The target is a bacterial CopY family transcriptional regulator.

Target sequence: MADSLANRLSRRERQIMDVLYQLGEATAAEVQERLPEPPSYSAVRAMLRILEDKGHIRHHEDGPRYVFAPVVARDTAQRSAVKHLLRTFFDGSVEDAMAALLDGAERKLSRDEIDRMSQLIEQRKREGR

Starting nanobody, numbered sequentially along the chain: EVQLVESGGGLVQPGGSLRLSCAASGVTLSNKITGWFRQAPGKGREFVATHGVLGGSTRTNYADSVKGRFTISRDNAGNSVYLQMNSLRAEDTAVYYCLFLRVTLGGDGSLYAYWGQGTQVTVSS

Predicted complex (target, then binder):
């Protein structure tokens, strides 16, 4: 039996991974600062150790402090997912990509959010040709 | 809580078929751009297939390596996405991940892929 259960993340572990993906890398204090209902510093450090033991993150030293980062870089996997999943809708039309994303949005986006998303899609189109 | 759970992987001989399922909870997939990626040992995650809907019309795309052999589909009533894999080859051996695109919760208009945990497919004689 493949041990896929070893790769499951608890609710708190998922929250920590989300913070690390957003920041790219972070110290334990930076992770603590971004968590909802933040746990104690020592609890955050314990969870970071668990995630590292499970192989989801690694650390390096920046002077006297540990800095943690995901083992799988968000940019690589996220860029590939965004590129390829949107390519179905990029047959020359940013408008189609926007329409598909807005139809799937879990809330209405503000005009500023729509403008920023449109700019991101235009940038991805130029980068992917 | 959003979860994507893949199933249907296993061991199969070359030329065989498997059907992968991805069941979602905490999110409705019917209006999402969804897809499948895979990861072979020692490689990065690689695109397999996309399924989305625009204006009521289904749009799909496939990696060249699987085109004609794999079919992505969706069951809206079951809130699930499927990958039918026919004419399997040794090079199809990988962990297969379901995913969907999400507008981020931060409100900055950026895009984020939400991934399932994966299901192993092994093609071996």
């Amino acid at each position: 039996m493949a041990d896929s259960l070893a790769n499951r993340l608890s609710r708190r572990e998922r929250q920590i991974m989300d913070v690390l993906y957003q920041l790219g890398e972070a110290t334990a204090a930076e992770v603590q600062e971004r968590l909802p209902e933040p746990p104690s510093y020592s609890a955050v450090r314990a969870m970071l150790r668990i995630l590292e033991d499970k192989g989801h993150i690694r650390h390096h030293e920046d002077g006297p402090r540990y800095v943690f980062a995901p083992v799988v870089a968000r940019d690589t996997a996220q860029r590939s997912a965004v590129k390829h999943l949107l390519r179905t809708f990029f047959d020359g039309s940013v408008e189609d990509a926007m329409a598909a994303l807005l139809d799937g949005a879990e809330r209405k986006l503000s005009r500023d959010e729509i403008d920023r998303m449109s700019q991101l899609i235009e940038q991805r189109k130029r980068e992917g040709r | 809580e959003v979860q994507l759970v893949e199933s249907g992987g296993g061991l199969v001989q070359p030329g065989g078929s498997l059907r992968l399922s991805c069941a979602a909870s905490g999110v409705t997939l019917s209006n999402k751009i969804t897809g499948w990626f895979r990861q072979a040992p020692g490689k990065g995650r690689e695109f397999v297939a996309t399924h989305g809907v625009l204006g009521g019309s289904t749009r799909t795309n496939y990696a060249d390596s699987v085109k004609g052999r794999f079919t992505i589909s969706r069951d809206n009533a079951g809130n699930s996405v499927y990958l039918q894999m026919n004419s399997l080859r040794a090079e199809d051996t990988a962990v297969y991940y379901c995913l969907f695109l999400r507008v981020t919760l931060g409100g900055d208009g950026s895009l984020y892929a939400y991934w399932g945990q994966g299901t192993q497919v092994t093609v071996s004689s």

All the structures and binding outcomes described here were computed rather than measured.

## Round 1: Ser110Arg

With Ser110Arg installed in CDR3, the nanobody was predicted to be an inferior binder. The serine had only grazed the target's Leu120, and the arginine variant gave no reliable pose. A long, charged side chain may be a poor neighbor for that leucine, though so faint a contact explains little. The starting design remained the running best.

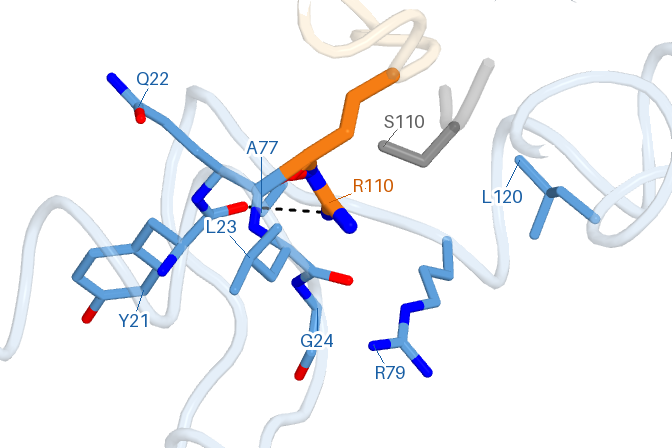
Ser110Arg near the target's Tyr21, Gln22 and Leu120, with the old side chain in gray, the new one in orange and target residues in blue. Dashes in these pictures mark polar contacts in a single prediction; a bond that most other predictions lack is treated as absent in the text.

## Round 2: Arg102Asn

The predicted outcome of Arg102Asn for engagement of the target was a large loss. In CDR3, Arg102 had formed a salt bridge with the target's Glu106, and without it no convincing complex emerged. Asparagine is shorter and uncharged, so it probably lacked both the reach and the attraction that the glutamate called for. Arginine stayed.

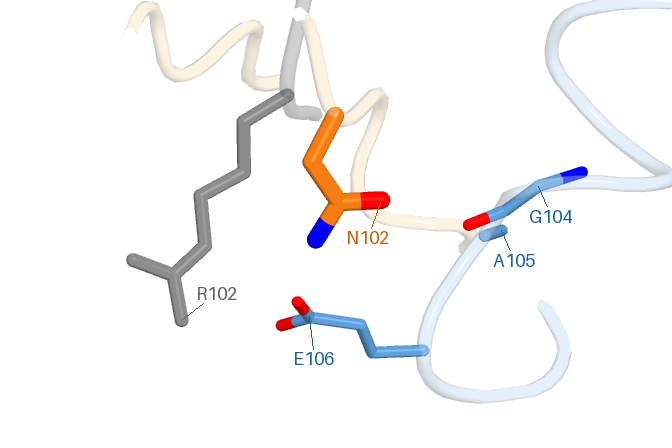
Arg102Asn laid onto the earlier design's pose, beside the target's Gly104, Ala105 and Glu106.

## Round 3: Leu54Tyr

The Leu54Tyr change hurt predicted binding. This CDR2 leucine had rested against the target's Phe89, Asp96, Ala99 and Ala100, whereas the tyrosine variant could not be placed with confidence. The larger, rigid ring may have been too much for that space, and the swap was dropped.

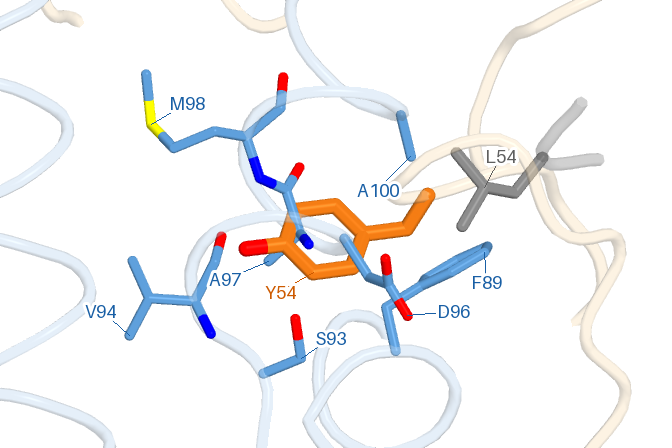
Leu54Tyr overlaid on the earlier pose, near the target's Phe89, Asp96 and Ala100.

## Round 4: Gly52Asn

With Gly52Asn in place, the target was predicted to be engaged far worse than by the running best. Gly52, in CDR2, had just brushed the target's Phe89, and the variant had no dependable pose. Glycine takes up minimal room and allows unusual backbone angles, so asparagine may have crowded the site or strained the loop. Glycine was kept.

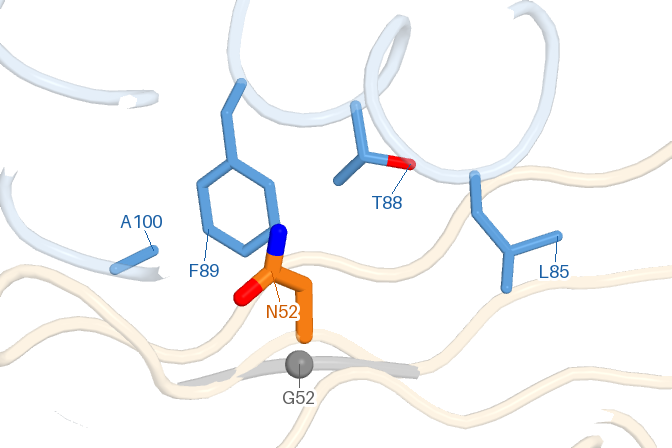
Gly52Asn superimposed on the earlier pose, with the target's Leu85, Thr88, Phe89 and Ala100.

## Round 5: Leu99Phe

Leu99Phe was expected to make the nanobody a much inferior binder. Leu99 of CDR3 had sat against the target's Leu85, and with phenylalanine the binding arrangement became uncertain. Both side chains are hydrophobic, which points to shape as the problem: a broad, flat ring cannot always fit where a branched chain does. The leucine was retained.

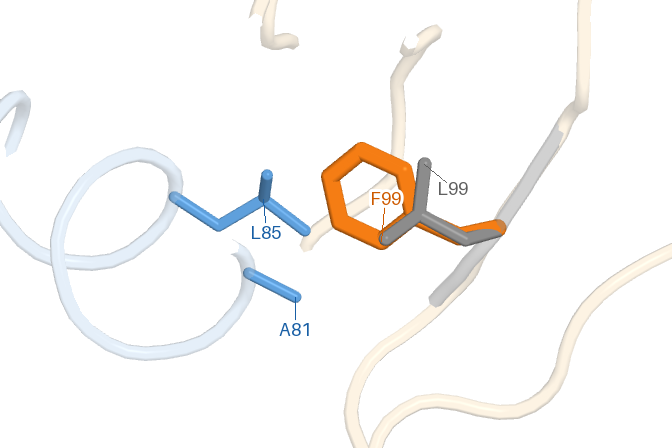
Leu99Phe laid onto the earlier pose, next to the target's Ala81 and Leu85.

## Round 6: Ala113Gln

For target engagement, the computed outcome of Ala113Gln was a heavy loss. The backbone of this CDR3 alanine had made a hydrogen bond with the target's Gln78, and the variant yielded no trustworthy pose. Glutamine has the same backbone groups, so the likelier trouble was a longer side chain where the two proteins come close. The swap was set aside.

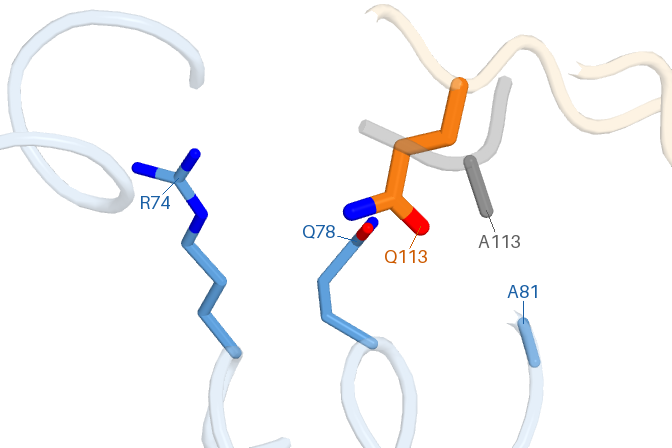
Ala113Gln overlaid on the earlier pose, alongside the target's Arg74, Gln78 and Ala81.

## Round 7: Leu54Pro

The Leu54Pro change helped predicted binding. Of the leucine's partners on the target, proline kept only Phe89, giving up Asp96, Ala99 and Ala100, and the nanobody's pose shifted. The binder's Arg59 gained a hydrogen bond to the backbone of the target's Thr88, while its Leu105 and Tyr112 settled against the target's Gln22 and Tyr21, respectively. A hydrogen bond from the backbone of binder Gly107 to target Arg116 was lost.

Proline is compact and restricts the backbone, so it may have shaped CDR2 in a way that seated the whole nanobody better. That would fit with the bulkier tyrosine faring poorly here. The Leu54Pro design became the running best.

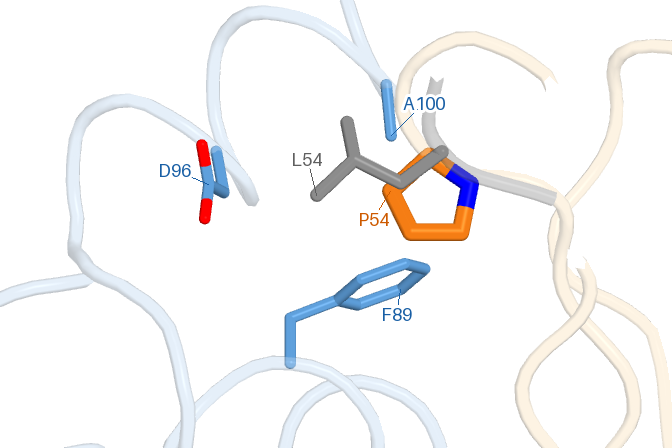
Leu54Pro with the old binder laid onto the new pose, near the target's Phe89, Asp96 and Ala100.

## Round 8: Ala113Leu

With Ala113Leu added, the modelled engagement was far worse than that of the running best. No credible pose remained to show whether the backbone hydrogen bond to the target's Gln78 could survive. A polar and a hydrophobic replacement had now both done badly, suggesting that size mattered more than polarity at this position. Alanine stayed.

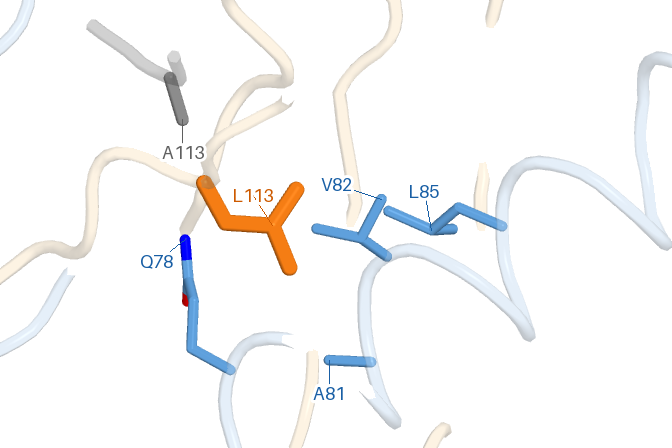
Ala113Leu among the target's Gln78, Ala81, Val82 and Leu85.

## Round 9: Ile33Val

With Ile33Val installed, the nanobody was predicted to be a superior binder. In CDR1, isoleucine had touched the target's Leu85, Phe89 and Leu101, and valine held on to Leu85 and Phe89. Elsewhere, the binder's framework Arg45 came to lie against the target's Ala77. The binder's Thr50 and Arg59 lost their interactions with target Thr88, and its Leu111 parted from target Val82.

These contacts alone do not explain the gain. Valine keeps isoleucine's branch next to the backbone but is one carbon smaller, and it may simply have fitted this hydrophobic patch more comfortably. The design carrying Leu54Pro/Ile33Val became the running best.

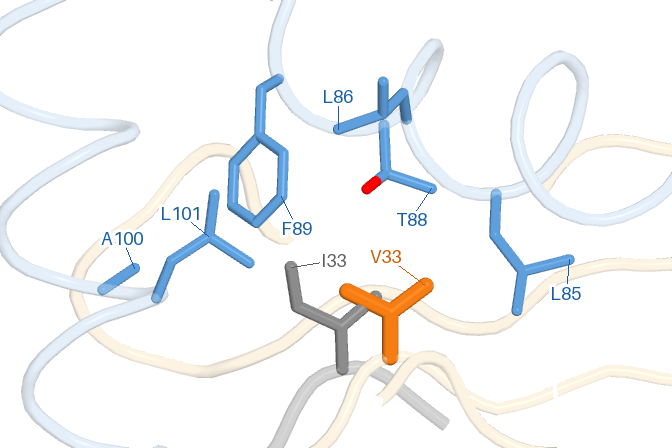
Ile33Val facing the target's Leu85, Phe89, Ala100 and Leu101.

## Round 10: Phe100Trp

The predicted outcome of Phe100Trp was a large loss of engagement. This CDR3 phenylalanine had made only glancing contact with the target's Leu85 and Glu106, yet tryptophan left the complex poorly defined. Such light contact does not account for the result, although the larger ring might have disturbed the loop's own packing. The swap was not carried forward.

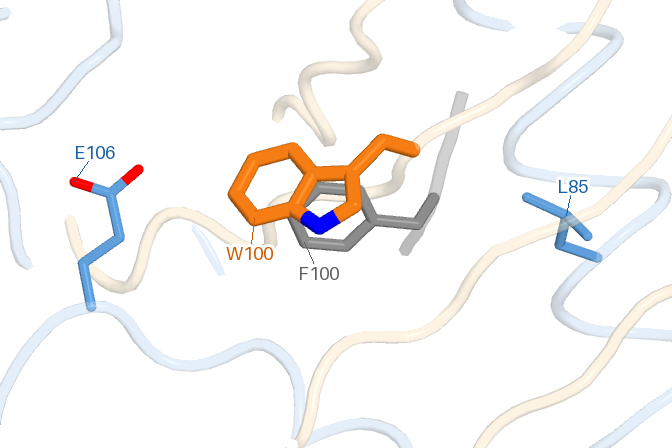
Phe100Trp with the target's Leu85 and Glu106.

## Round 11: Leu111Ile

The Leu111Ile change badly hurt computed binding. Leu111, in CDR3, had nestled against the target's Leu86 and Met117, and its isomer produced no reliable pose. Isoleucine is equally large and similarly greasy but branches closer to the backbone, so the fit here seems to have depended on exact shape. Leucine was kept.

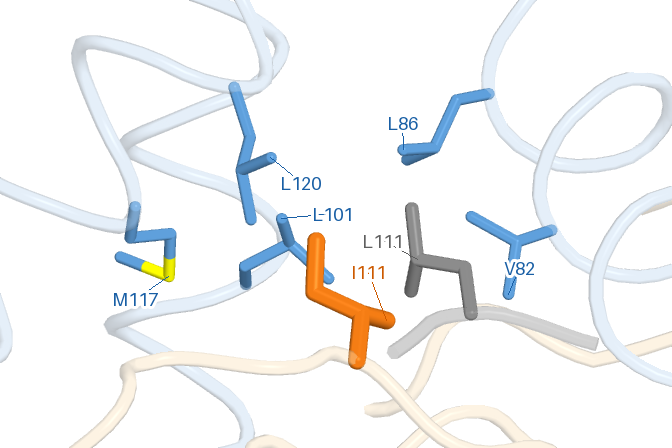
Leu111Ile amid the target's Val82, Leu86, Leu101, Met117 and Leu120.

## Round 12: Asn31Leu

With Asn31Leu in place, the target was expected to be engaged much less well than by the running best. Asn31 of CDR1 had hydrogen-bonded to the backbone of the target's Asp103 and leaned on Gly104. Leucine is of similar size, but its side chain cannot make that bond, which may be why no convincing pose was found. Asparagine remained.

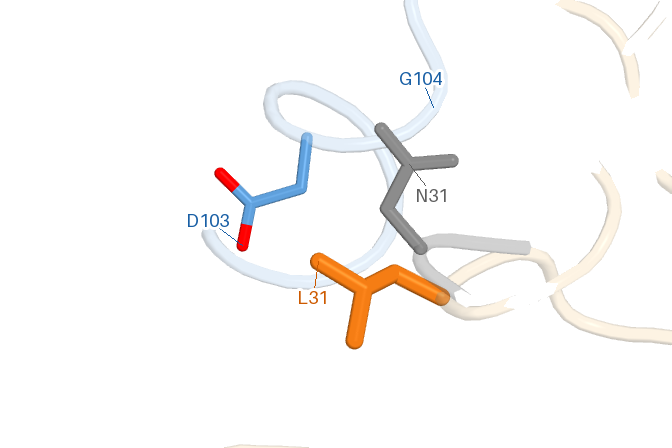
Asn31Leu beside the target's Asp103 and Gly104.

## Round 13: Val33Leu

Val33Leu was predicted to give a far inferior binder. The valine had lain against the target's Leu85 and Phe89, while the leucine variant could not be positioned with any certainty. Leucine is the same size as the original isoleucine, so bulk alone is an unlikely explanation. The site appeared to prefer branching next to the backbone, ideally in the smaller valine, which stayed.

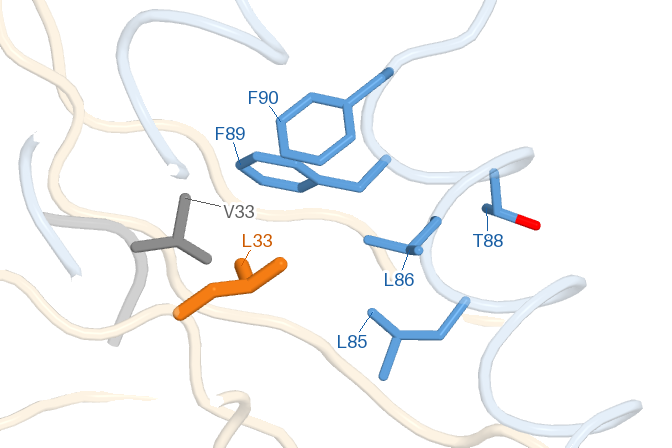
Val33Leu near the target's Leu85, Leu86, Thr88, Phe89 and Phe90.

## Round 14: Gly52Ala

The modelled outcome of Gly52Ala for engagement of the target was a loss. Glycine by now skimmed the target's Thr88, and alanine did the same, so the differences lay elsewhere. The binder's Asn31, Pro54 and Arg102 gained packing against the target's Asp103, Phe89 and Glu106, respectively. In CDR3, however, Val103 came away from the target's Met117, and Leu105 from its Gln22 and Glu106.

Even a methyl group may have nudged the nanobody enough to loosen CDR3. Together with the asparagine result, this suggested that position 52 was best left without a side chain. The running best was unchanged.

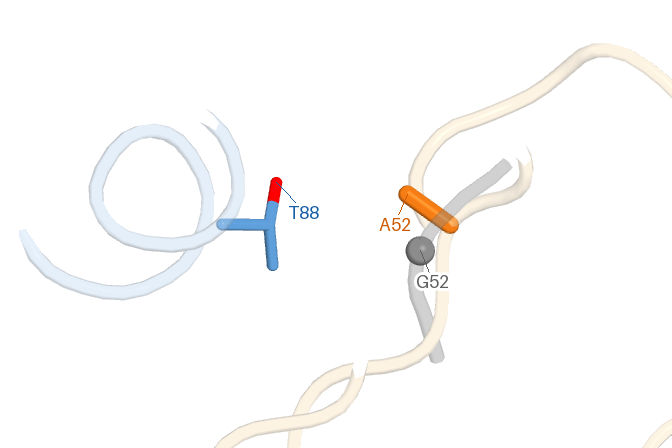
Gly52Ala next to the target's Thr88.

## Round 15: Tyr112Arg

The Tyr112Arg change sharply hurt predicted binding. This CDR3 tyrosine had rested against the target's Tyr21, and arginine gave no dependable pose. Arginine can pair with aromatic rings, but here its flexible, charged chain was probably a poor substitute for a flat aromatic surface. The tyrosine was retained.

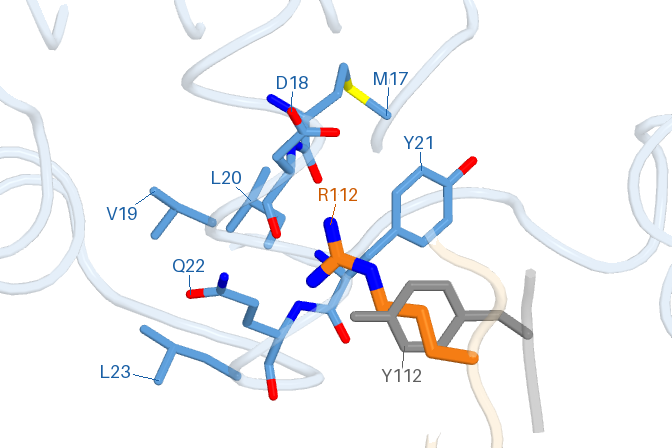
Tyr112Arg laid onto the earlier pose, near the target's Asp18, Tyr21 and Gln22.

## What the target wants

The best design overall carried Ile33Val/Leu54Pro. It was predicted to bind far better than the starting nanobody, with moderate confidence in the modelled interface.

Final sequence: EVQLVESGGGLVQPGGSLRLSCAASGVTLSNKVTGWFRQAPGKGREFVATHGVPGGSTRTNYADSVKGRFTISRDNAGNSVYLQMNSLRAEDTAVYYCLFLRVTLGGDGSLYAYWGQGTQVTVSS

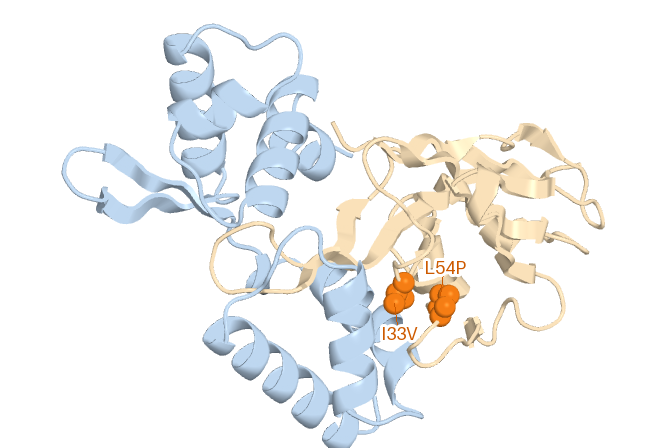
The whole final complex, with the target in pale blue, the binder in pale orange and the side chains changed by Ile33Val/Leu54Pro as orange spheres.

The predictions favor closely fitted hydrophobic side chains along the target's helical stretch from Ala77 to Phe89. On the binder, that means valine at 33 against the target's Leu85 and Phe89, leucine at 99 against Leu85, and leucine at 111 against Leu86 and Met117. The binder's Phe37, Phe47, Leu101 and Trp115 also lined this stretch, though no swap tested them.

Around that core, the models favor a binder with a hydrogen-bonding asparagine at 31 for the target's Asp103 backbone, a positive arginine at 102 for Glu106, and an aromatic tyrosine at 112 for Tyr21. They also prefer compact residues at three binder positions: glycine at 52, proline at 54 and alanine at 113, whose backbone bonds to the target's Gln78.

The predictions argue against adding bulk at binder positions 52, 54, 99, 100, 110 and 113, and against removing the polar groups at 31 and 102. They also caution against treating leucine, isoleucine and valine as interchangeable, since small differences in shape at 33 and 111 changed the computed outcome.